Minibinder variants against a Rhabditida SCP domain

The target is an SCP domain-containing protein from Rhabditida: MDSTFVDKFVMAHNQYRLQHGVPELQQDEELTELAQQWAEKLARKKHLSYCEIPGIGENITFFPVDIPPEVAVQHWYGEHVKYEYETPGWQAGTNYFTQIVWKSTRSIGIGTARVPEDDIESDANENCTKRVHKSKREDSSLKNQQVVVAFYRPAGNSNRSGQFHANVSKPKEP

The starting design is a 65-residue minibinder: SSDRFFPGFDDPEYRRLMRAMWEAFRAGDEEAFKRAFEAFSAYMNRVYGDVDLTEEFFLEFFRRP

Structure prediction before any mutation:
């Protein structure tokens, strides 16, 4: 995995976090190793599933190959257009954004893997035990894609009372 | 801002285009969505160069539960 990709990915997160007045994330080698292992598994399975390690948050997307890391992060942040700050809480289709800016999250790990053409899943023995969800179509039209996996610790997006209000703040006005 | 770290960061035009796509999607207005996506694609090509994010990619993005 390209260290420049990881550095820019973390930097893009921290640019948004600065805009939201929350502390920076630090890259964590353990989380990166886990995220990389999961990314490699997903690239062979060719459809999205979450690892679901307790206490670890996840943002995962199959992007075109060679997507700039800052564009990938910007895409996830783009869910902010759907989030209503005046009614804090879990809101459908906003969890990529809210995890990026989650105040109490301290650490991030990043993995990415190119989706191989015509590969058959041959090795599914990973530390993550959750089975792959079949909510997305597996499709050979996924050629020229890479999966990007970000793991976060402590996990964001807790729906316990007051958690979104405490952890998802408005950005600075432009 | 003097601290703009990458071209699209905190860009009002990016925010406007994302919101236009979301509002068109929410309204079920396919023509408005297509127009908003085409403007967004032109913006992305101008700012980042060729980024292969398609109309269907954004439809799937907005369909997420």
């Amino acid at each position: 995995m390209d260290s420049t990709f990881v550095d820019k990915f973390v930097m893009a997160h921290n640019q948004y976090r600065l805009q939201h007045g929350v502390p920076e994330l630090q890259q964590d080698e353990e989380l990166t190793e886990l995220a990389q292992q999961w990314a490699e598994k997903l690239a062979r399975k060719k459809h999205l599933s979450y690892c679901e390690i307790p206490g670890i948050g996840e943002n995962i997307t199959f992007f075109p190959v060679d997507i700039p890391p800052e564009v990938a992060v910007q895409h996830w942040y783009g869910e902010h257009v759907k989030y209503e700050y005046e009614t804090p809480g879990w809101q459908a289709g906003t969890n990529y954004f809210t995890q990026i800016v989650w105040k109490s999250t301290r650490s991030i790990g990043i993995g990415t893997a190119r989706v191989p053409e015509d590969d058959i899943e041959s090795d599914a023995n990973e530390n993550c035990t959750k089975r792959v969800h079949k909510s997305k179509r597996e499709d050979s039209s996924l050629k020229n894609q890479q999966v990007v996996v970000a793991f976060y610790r402590p996990a964001g997006n807790s729906n316990r009372s007051g958690q979104f209000h405490a952890n998802v703040s408005k950005p600075k006005e432009p | 801002s003097s601290d703009r770290f990458f071209p699209g960061f905190d860009d009002p035009e990016y925010r406007r285009l994302m919101r236009a796509m979301w509002e068109a999607f929410r309204a079920g207005d396919e023509e408005a969505f297509k127009r908003a996506f085409e403007a967004f694609s032109a913006y992305m090509n101008r700012v980042y160069g060729d980024v292969d994010l398609t109309e269907e990619f954004f439809l799937e993005f907005f369909r997420r539960p």

The site is mostly helical. Target Ala12, Gln15, Tyr16 and Gln19 meet the binder's N-terminal loop, while the target stretch from Glu70 to Lys82 meets all three binder helices. A target strand, Thr61 to Pro64, and the region around target Gly93 and Tyr96 complete the surface. All structures and outcomes here come from computation, not experiment. Each trial alters the template, meaning the best binder so far, and is compared with it.

Trial 1. Aspartate 10 to serine, tyrosine 14 to phenylalanine and proline 65 to glutamine together send computed binding sharply down. In the template, Asp10 hydrogen bonds to target Gln19, Tyr14 to the backbone of target Gln74, and the Pro65 backbone to that of target Gly93. Serine has less reach and phenylalanine lacks the hydroxyl, but the variant cannot be placed reliably, so the cause stays open.

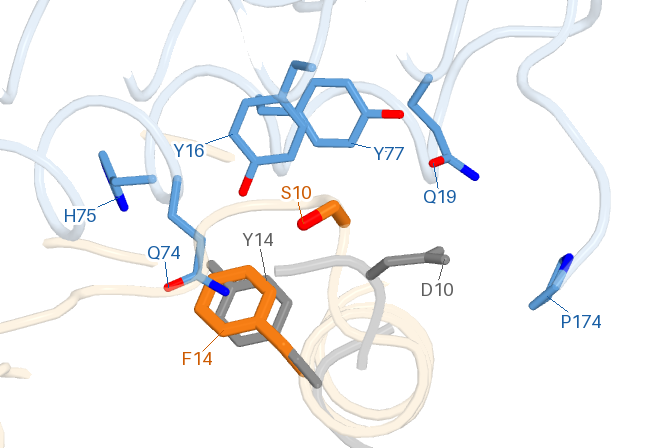
Tyrosine 14 to phenylalanine and aspartate 10 to serine are laid onto the template's pose, with old side chains gray, new ones orange, and target residues, including Gln19 and Gln74, blue. These views use one predicted model apiece and draw its polar contacts as dashes; some don't hold up in repeat predictions, and the text doesn't count them.

Trial 2. Phenylalanine 6 to tyrosine is predicted to be very harmful. Phe6 nestles among target Ala12, Tyr16, Glu70 and Gln74, whereas the variant has no dependable pose. The only addition is a hydroxyl, which suggests a pocket with little room for a polar tip.

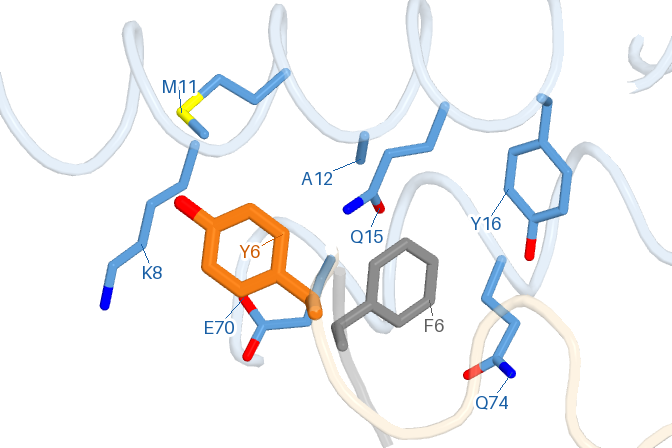
Phenylalanine 6 to tyrosine is shown with target Ala12, Tyr16, Glu70 and Gln74.

Trial 3. With phenylalanine 6 to histidine and arginine 64 to leucine, the design underperforms badly in silico. Its placement is uncertain. Histidine makes the ring at position 6 smaller and more polar, and leucine cannot form Arg64's salt bridge to target Glu79, so either could be responsible.

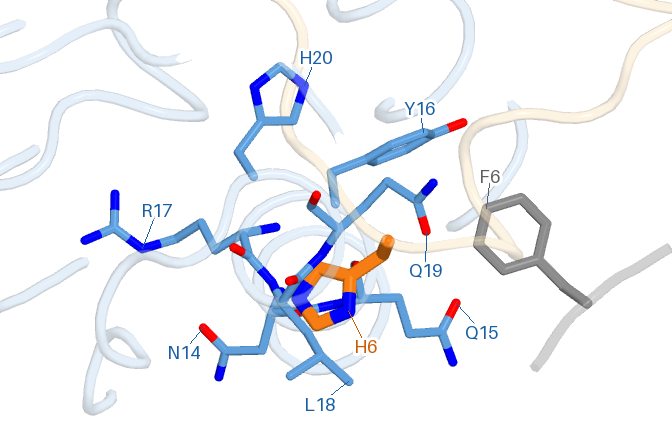
Phenylalanine 6 to histidine is laid onto the template's pose near target Gln15, Tyr16 and Gln19.

Trial 4. Valine 51 to isoleucine makes the modelled interaction stronger. Val51 only grazes target Val71, while Ile51 rests against both Val71 and Pro68 of the target. The extra carbon probably covers this hydrophobic patch better. This variant becomes the template.

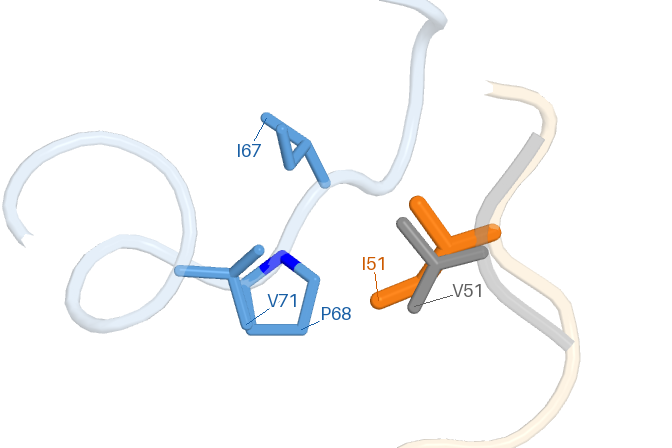
Valine 51 to isoleucine is shown beside target Ile67, Pro68 and Val71.

Trial 5. Aspartate 10 to histidine with phenylalanine 58 to leucine lowers computed binding steeply. The hydrogen bond from Asp10 to target Gln19 and the ring contact between Phe58 and target His75 are both at stake. With no trustworthy pose, their effects cannot be separated.

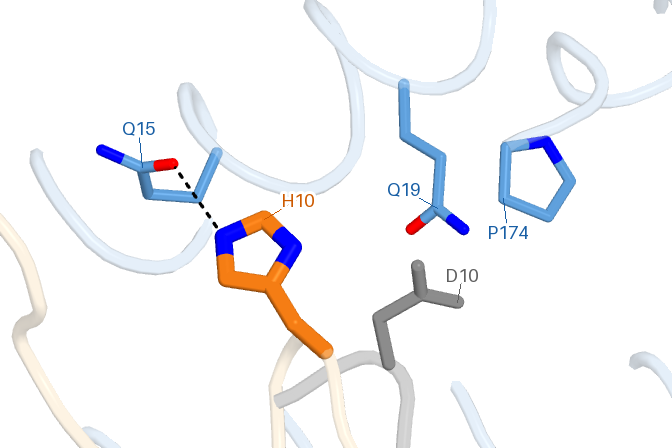
Aspartate 10 to histidine appears with target Gln15, Gln19 and Pro174.

Trial 6. Carrying tryptophan 22 to leucine and leucine 53 to phenylalanine, the variant outperforms the template in silico. Phe53 keeps target Pro64 and adds target Ile67, and binder Ile51 now reaches Pro64 as binder Asp52 eases off it. Leu22 keeps target Lys82 but loses target Val81, and binder Met18 leaves target Gly78 and Val81. Broader packing at position 53 plausibly outweighs these losses. Both substitutions are carried forward.

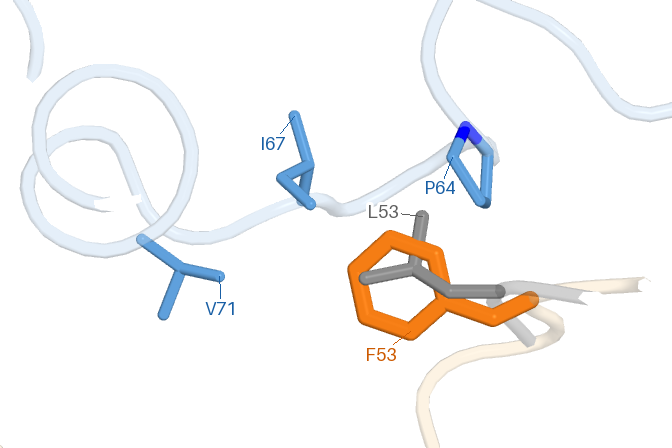
Leucine 53 to phenylalanine is shown with target Pro64, Ile67 and Val71.

Trial 7. Arginine 4 to serine, leucine 22 back to tryptophan and aspartate 52 to glycine raise computed binding greatly. Trp22 again spans target Val81 and Lys82, and Met18 returns to target Gly78 and Val81, though Ile51 loses target Pro64 and Val71. Before and after, position 4 has no lasting contact and position 52 only brushes target Pro64. Restored packing is the most visible explanation, but glycine's flexibility or the charge changes may contribute. All three enter the template.

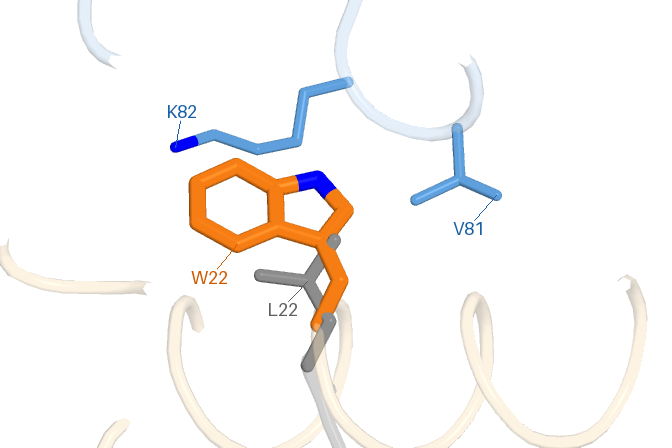
Leucine 22 to tryptophan is shown beside target Val81 and Lys82.

Trial 8. After phenylalanine 9 to glutamine, arginine 19 to leucine and phenylalanine 57 to isoleucine, the modelled interaction gets much weaker. In the template, Phe9 lies on target Gln15, Tyr16 and Gln19, Arg19 hydrogen bonds to the backbone of target Val81, and Phe57 fits against target Thr61, Phe63 and His75. No clear pose emerges, perhaps because the rings and the hydrogen bond donor go at once.

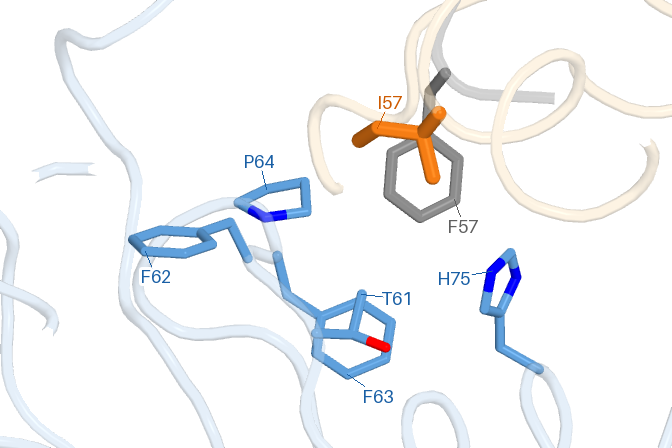
Phenylalanine 57 to isoleucine appears with target Thr61, Phe63 and His75.

Trial 9. Phenylalanine 9 to leucine, arginine 64 to methionine and proline 65 to methionine are jointly predicted to be very harmful. The complex is poorly defined. Plausible costs are less coverage of target Tyr16, no charge to pair with target Glu79, and a floppier terminus beside target Gly93.

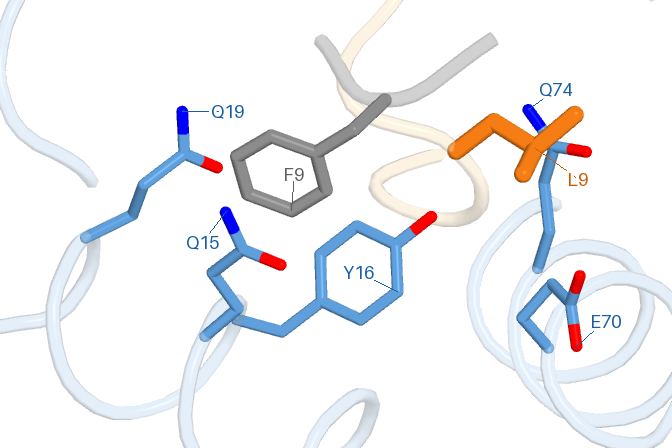
Phenylalanine 9 to leucine is laid onto the template's pose by target Gln15, Tyr16 and Gln19.

Trial 10. With glycine 52 to aspartate and proline 65 to glutamine, computed binding falls a long way. The variant cannot be positioned with confidence. Earlier templates accommodate Asp52, so suspicion leans toward position 65, where proline's rigidity may hold the backbone ready for its hydrogen bond to target Gly93.

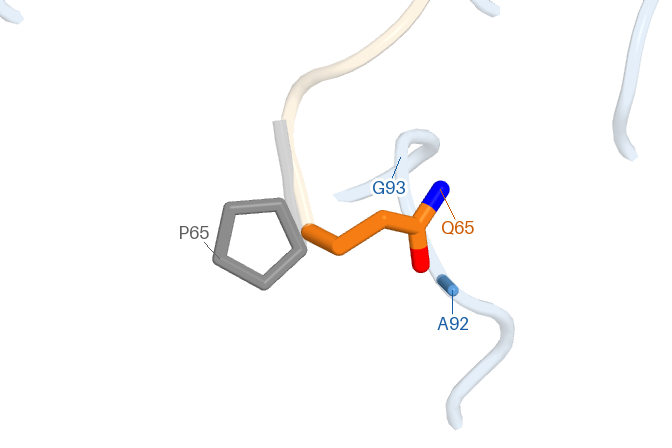
Proline 65 to glutamine is shown near target Ala92 and Gly93.

Trial 11. Arginine 64 to phenylalanine, alone, underperforms by a wide margin in silico. Arg64 pairs with target Glu79 and leans on target Tyr96, but Phe64 finds no stable partner. The binder shifts, losing the bond from Pro65 to target Gly93 and Met18's contact with target Val81. The salt bridge seems to anchor the tail in a way a neutral ring cannot.

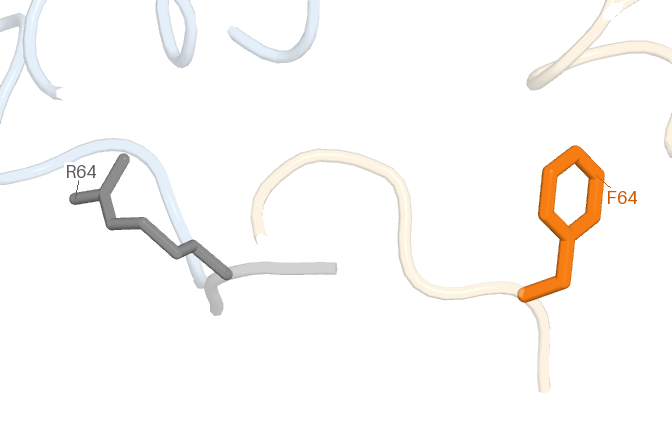
Arginine 64 to phenylalanine is shown with the old binder laid onto the new pose and no target residue near enough to draw.

Trial 12. Phenylalanine 9 to glutamate plus arginine 15 to leucine weakens the modelled interaction severely. Glu9 abandons the target surface around Tyr16, and position 15 trades target His80 for target Tyr77. In the shifted pose Tyr14 gains target Val71 and His75, but Met18 leaves target Val81, and hydrogen bonds from Gly8 to target Gln74 and Asp10 to target Gln19 disappear. Phe9 may help seat the whole loop.

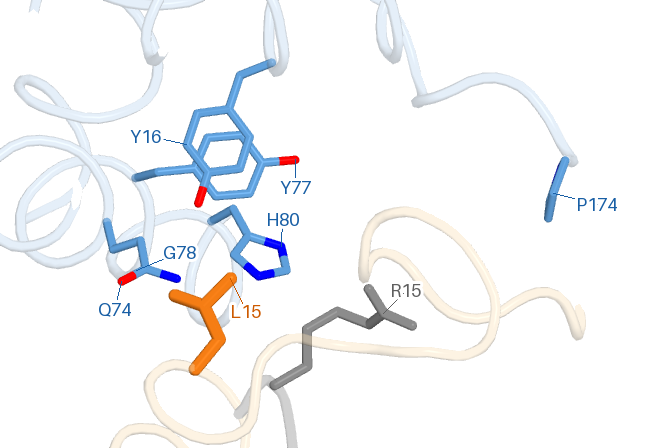
Arginine 15 to leucine appears with target Tyr77, Gly78 and His80.

Trial 13. Isoleucine 51 to valine takes computed binding down. The shorter side chain touches target Ile67 in place of target Pro68. This agrees with trial 4, suggesting that isoleucine's extra reach still helps in the altered loop.

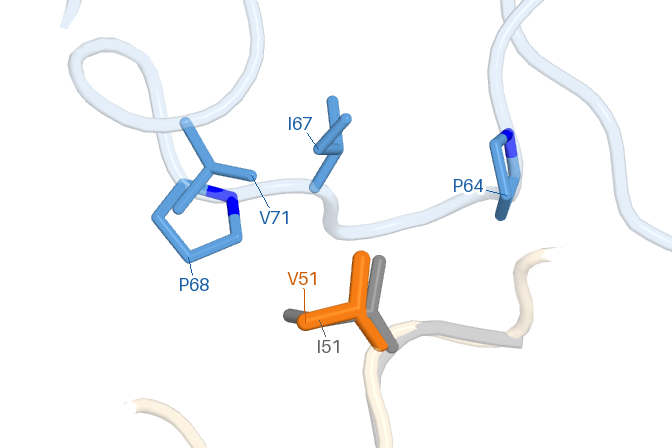
Isoleucine 51 to valine is shown with target Pro64, Ile67, Pro68 and Val71.

Trial 14. Tyrosine 48 to methionine combined with phenylalanine 58 to histidine is predicted to do substantial harm. Tyr48 sits against target Val71 and hydrogen bonds to target Gln74, a pairing methionine is ill suited to copy. Histidine also offers target His75 a more polar neighbour. Without a reliable pose, both explanations remain tentative.

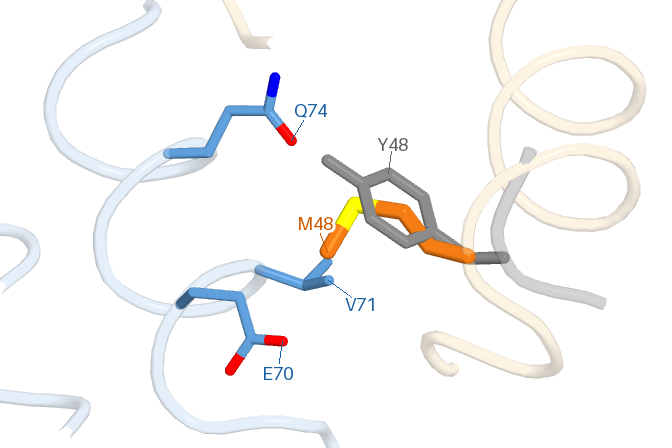
Tyrosine 48 to methionine is laid onto the template's pose beside target Glu70, Val71 and Gln74.

Trial 15. Methionine 18 to leucine, arginine 19 to aspartate and methionine 44 to tyrosine give a design that heavily underperforms in silico. Its binding mode is unresolved. Aspartate cannot replace Arg19 as a donor to the backbone of target Val81, and branched leucine may fit less well over target Gly78. Tyrosine could crowd target Val71 and Gln74, which Met44 merely skims.

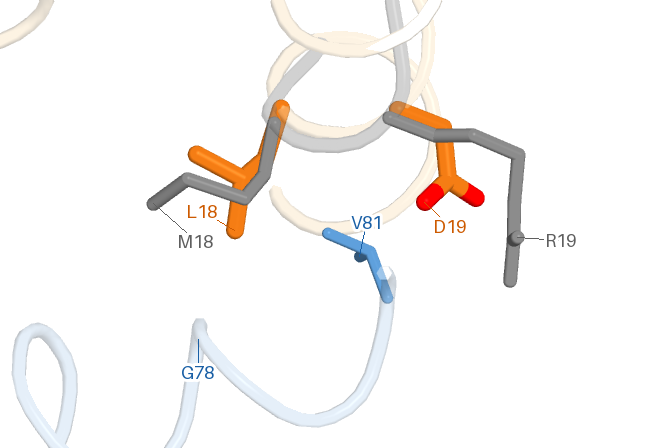
Methionine 18 to leucine and arginine 19 to aspartate are shown with target Gly78 and Val81.

Trial 16. With tyrosine 48 to phenylalanine and glycine 52 to glutamine, the modelled interaction gets far weaker. No convincing pose remains. Phenylalanine lacks the hydroxyl that bonds to target Gln74, and glutamine may restrict the loop near target Pro64, but neither effect is isolated.

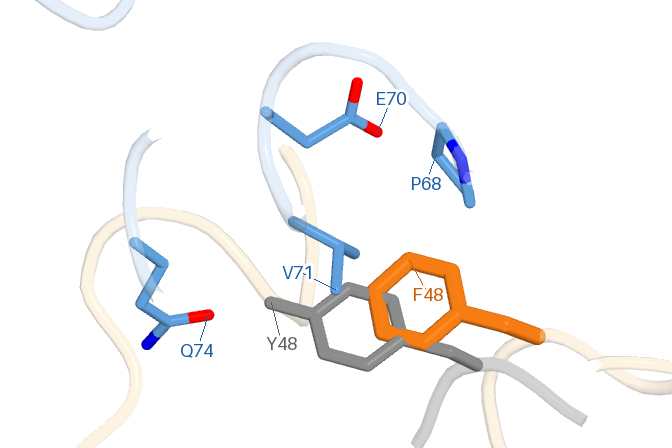
Tyrosine 48 to phenylalanine appears with target Pro68, Val71 and Gln74.

Trial 17. Phenylalanine 6 to isoleucine, phenylalanine 9 to leucine and tryptophan 22 to tyrosine cut computed binding sharply. Ile6 moves toward target Lys8 and Met11, Leu9 takes over Phe6's pocket, and they form backbone hydrogen bonds to target Gln15 and Tyr16, respectively. Tyr22 retains tryptophan's partners. However, Met18 leaves target Gly78, and Arg19 and Tyr48 lose their hydrogen bonds to the target. The rearranged loop apparently cannot compensate.

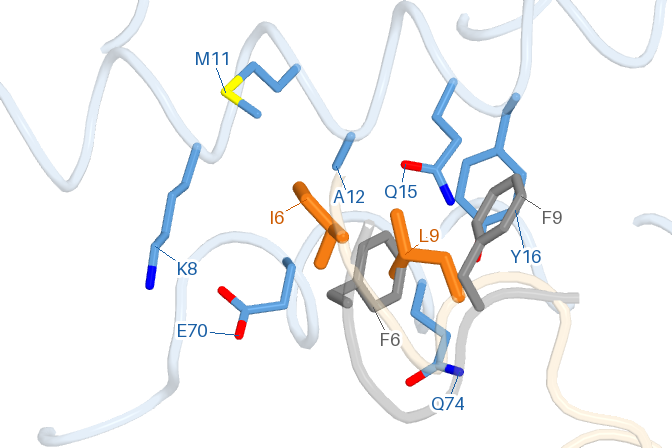
Phenylalanine 6 to isoleucine and phenylalanine 9 to leucine are shown with target Lys8, Met11, Ala12, Gln15 and Tyr16.

Trial 18. Isoleucine 51 to tryptophan is predicted to be highly harmful. Trp51 keeps target Pro68 and adds target Asp66 and Ile67, while binder Phe62 gains a backbone hydrogen bond to target Lys82. These contacts do not explain the result, although the bulky indole might strain the loop.

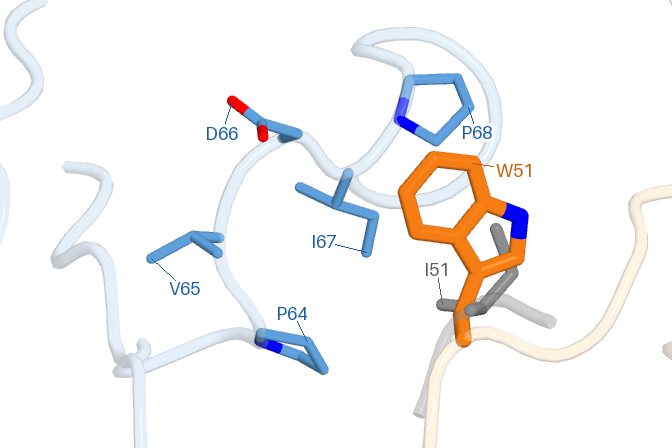
Isoleucine 51 to tryptophan is shown beside target Asp66, Ile67 and Pro68.

Trial 19. Phenylalanine 6 to tyrosine, now on the current template, again makes the modelled interaction much weaker. Of Phe6's partners, Tyr6 keeps only target Glu70. Tyr48 loses its hydrogen bond to target Gln74, though Ile51 gains target Pro64 and Val71. The hydroxyl probably stops the ring from settling into its pocket.

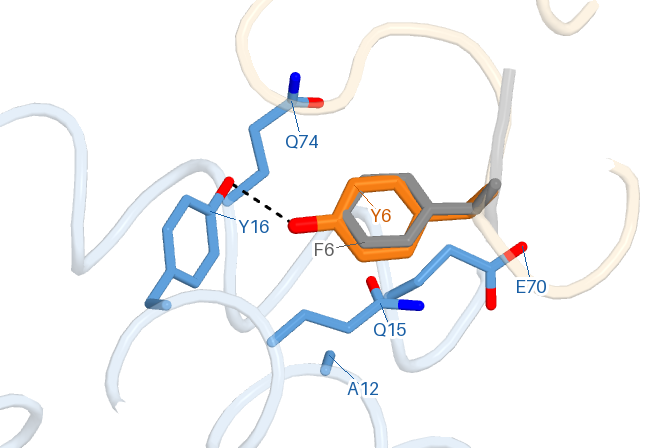
Phenylalanine 6 to tyrosine appears with target Ala12, Gln15, Tyr16, Glu70 and Gln74.

The best design overall is the template from trial 7: SSDSFFPGFDDPEYRRLMRAMWEAFRAGDEEAFKRAFEAFSAYMNRVYGDIGFTEEFFLEFFRRP

It differs from the start by arginine 4 to serine, valine 51 to isoleucine, aspartate 52 to glycine and leucine 53 to phenylalanine. It far outperforms the start in silico, and its interface is confidently predicted.

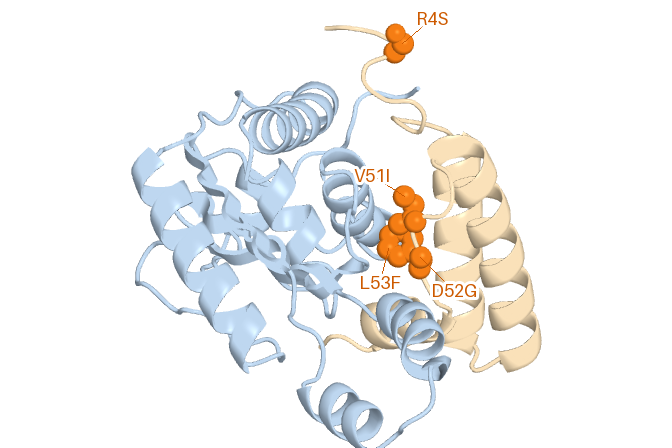
The final complex shows the target in pale blue and the binder in pale orange, with side chains that differ from the start as orange spheres.

Against this target, the predictions favor aromatic packing supported by specific polar contacts. The clearest preferences, from single substitutions, are phenylalanine at binder position 6 in the pocket by target Ala12 and Tyr16, arginine at 64 opposite target Glu79, and mid-sized isoleucine at 51 against target Pro68. Combined substitutions point less firmly to Phe53 on the hydrophobic patch around target Pro64, Gly52 next to it, and Trp22 with Met18 around target Val81.

Also on combined evidence, the predictions favor keeping the binder's rings at Phe9, Tyr14, Phe57 and Phe58, the hydrogen bonding side chains of Asp10, Arg19 and Tyr48, and the terminal Pro65. They argue against adding polarity to the interface phenylalanines, removing the charge at 64, and shrinking or greatly enlarging 51, where touching more of the target does not by itself improve computed binding.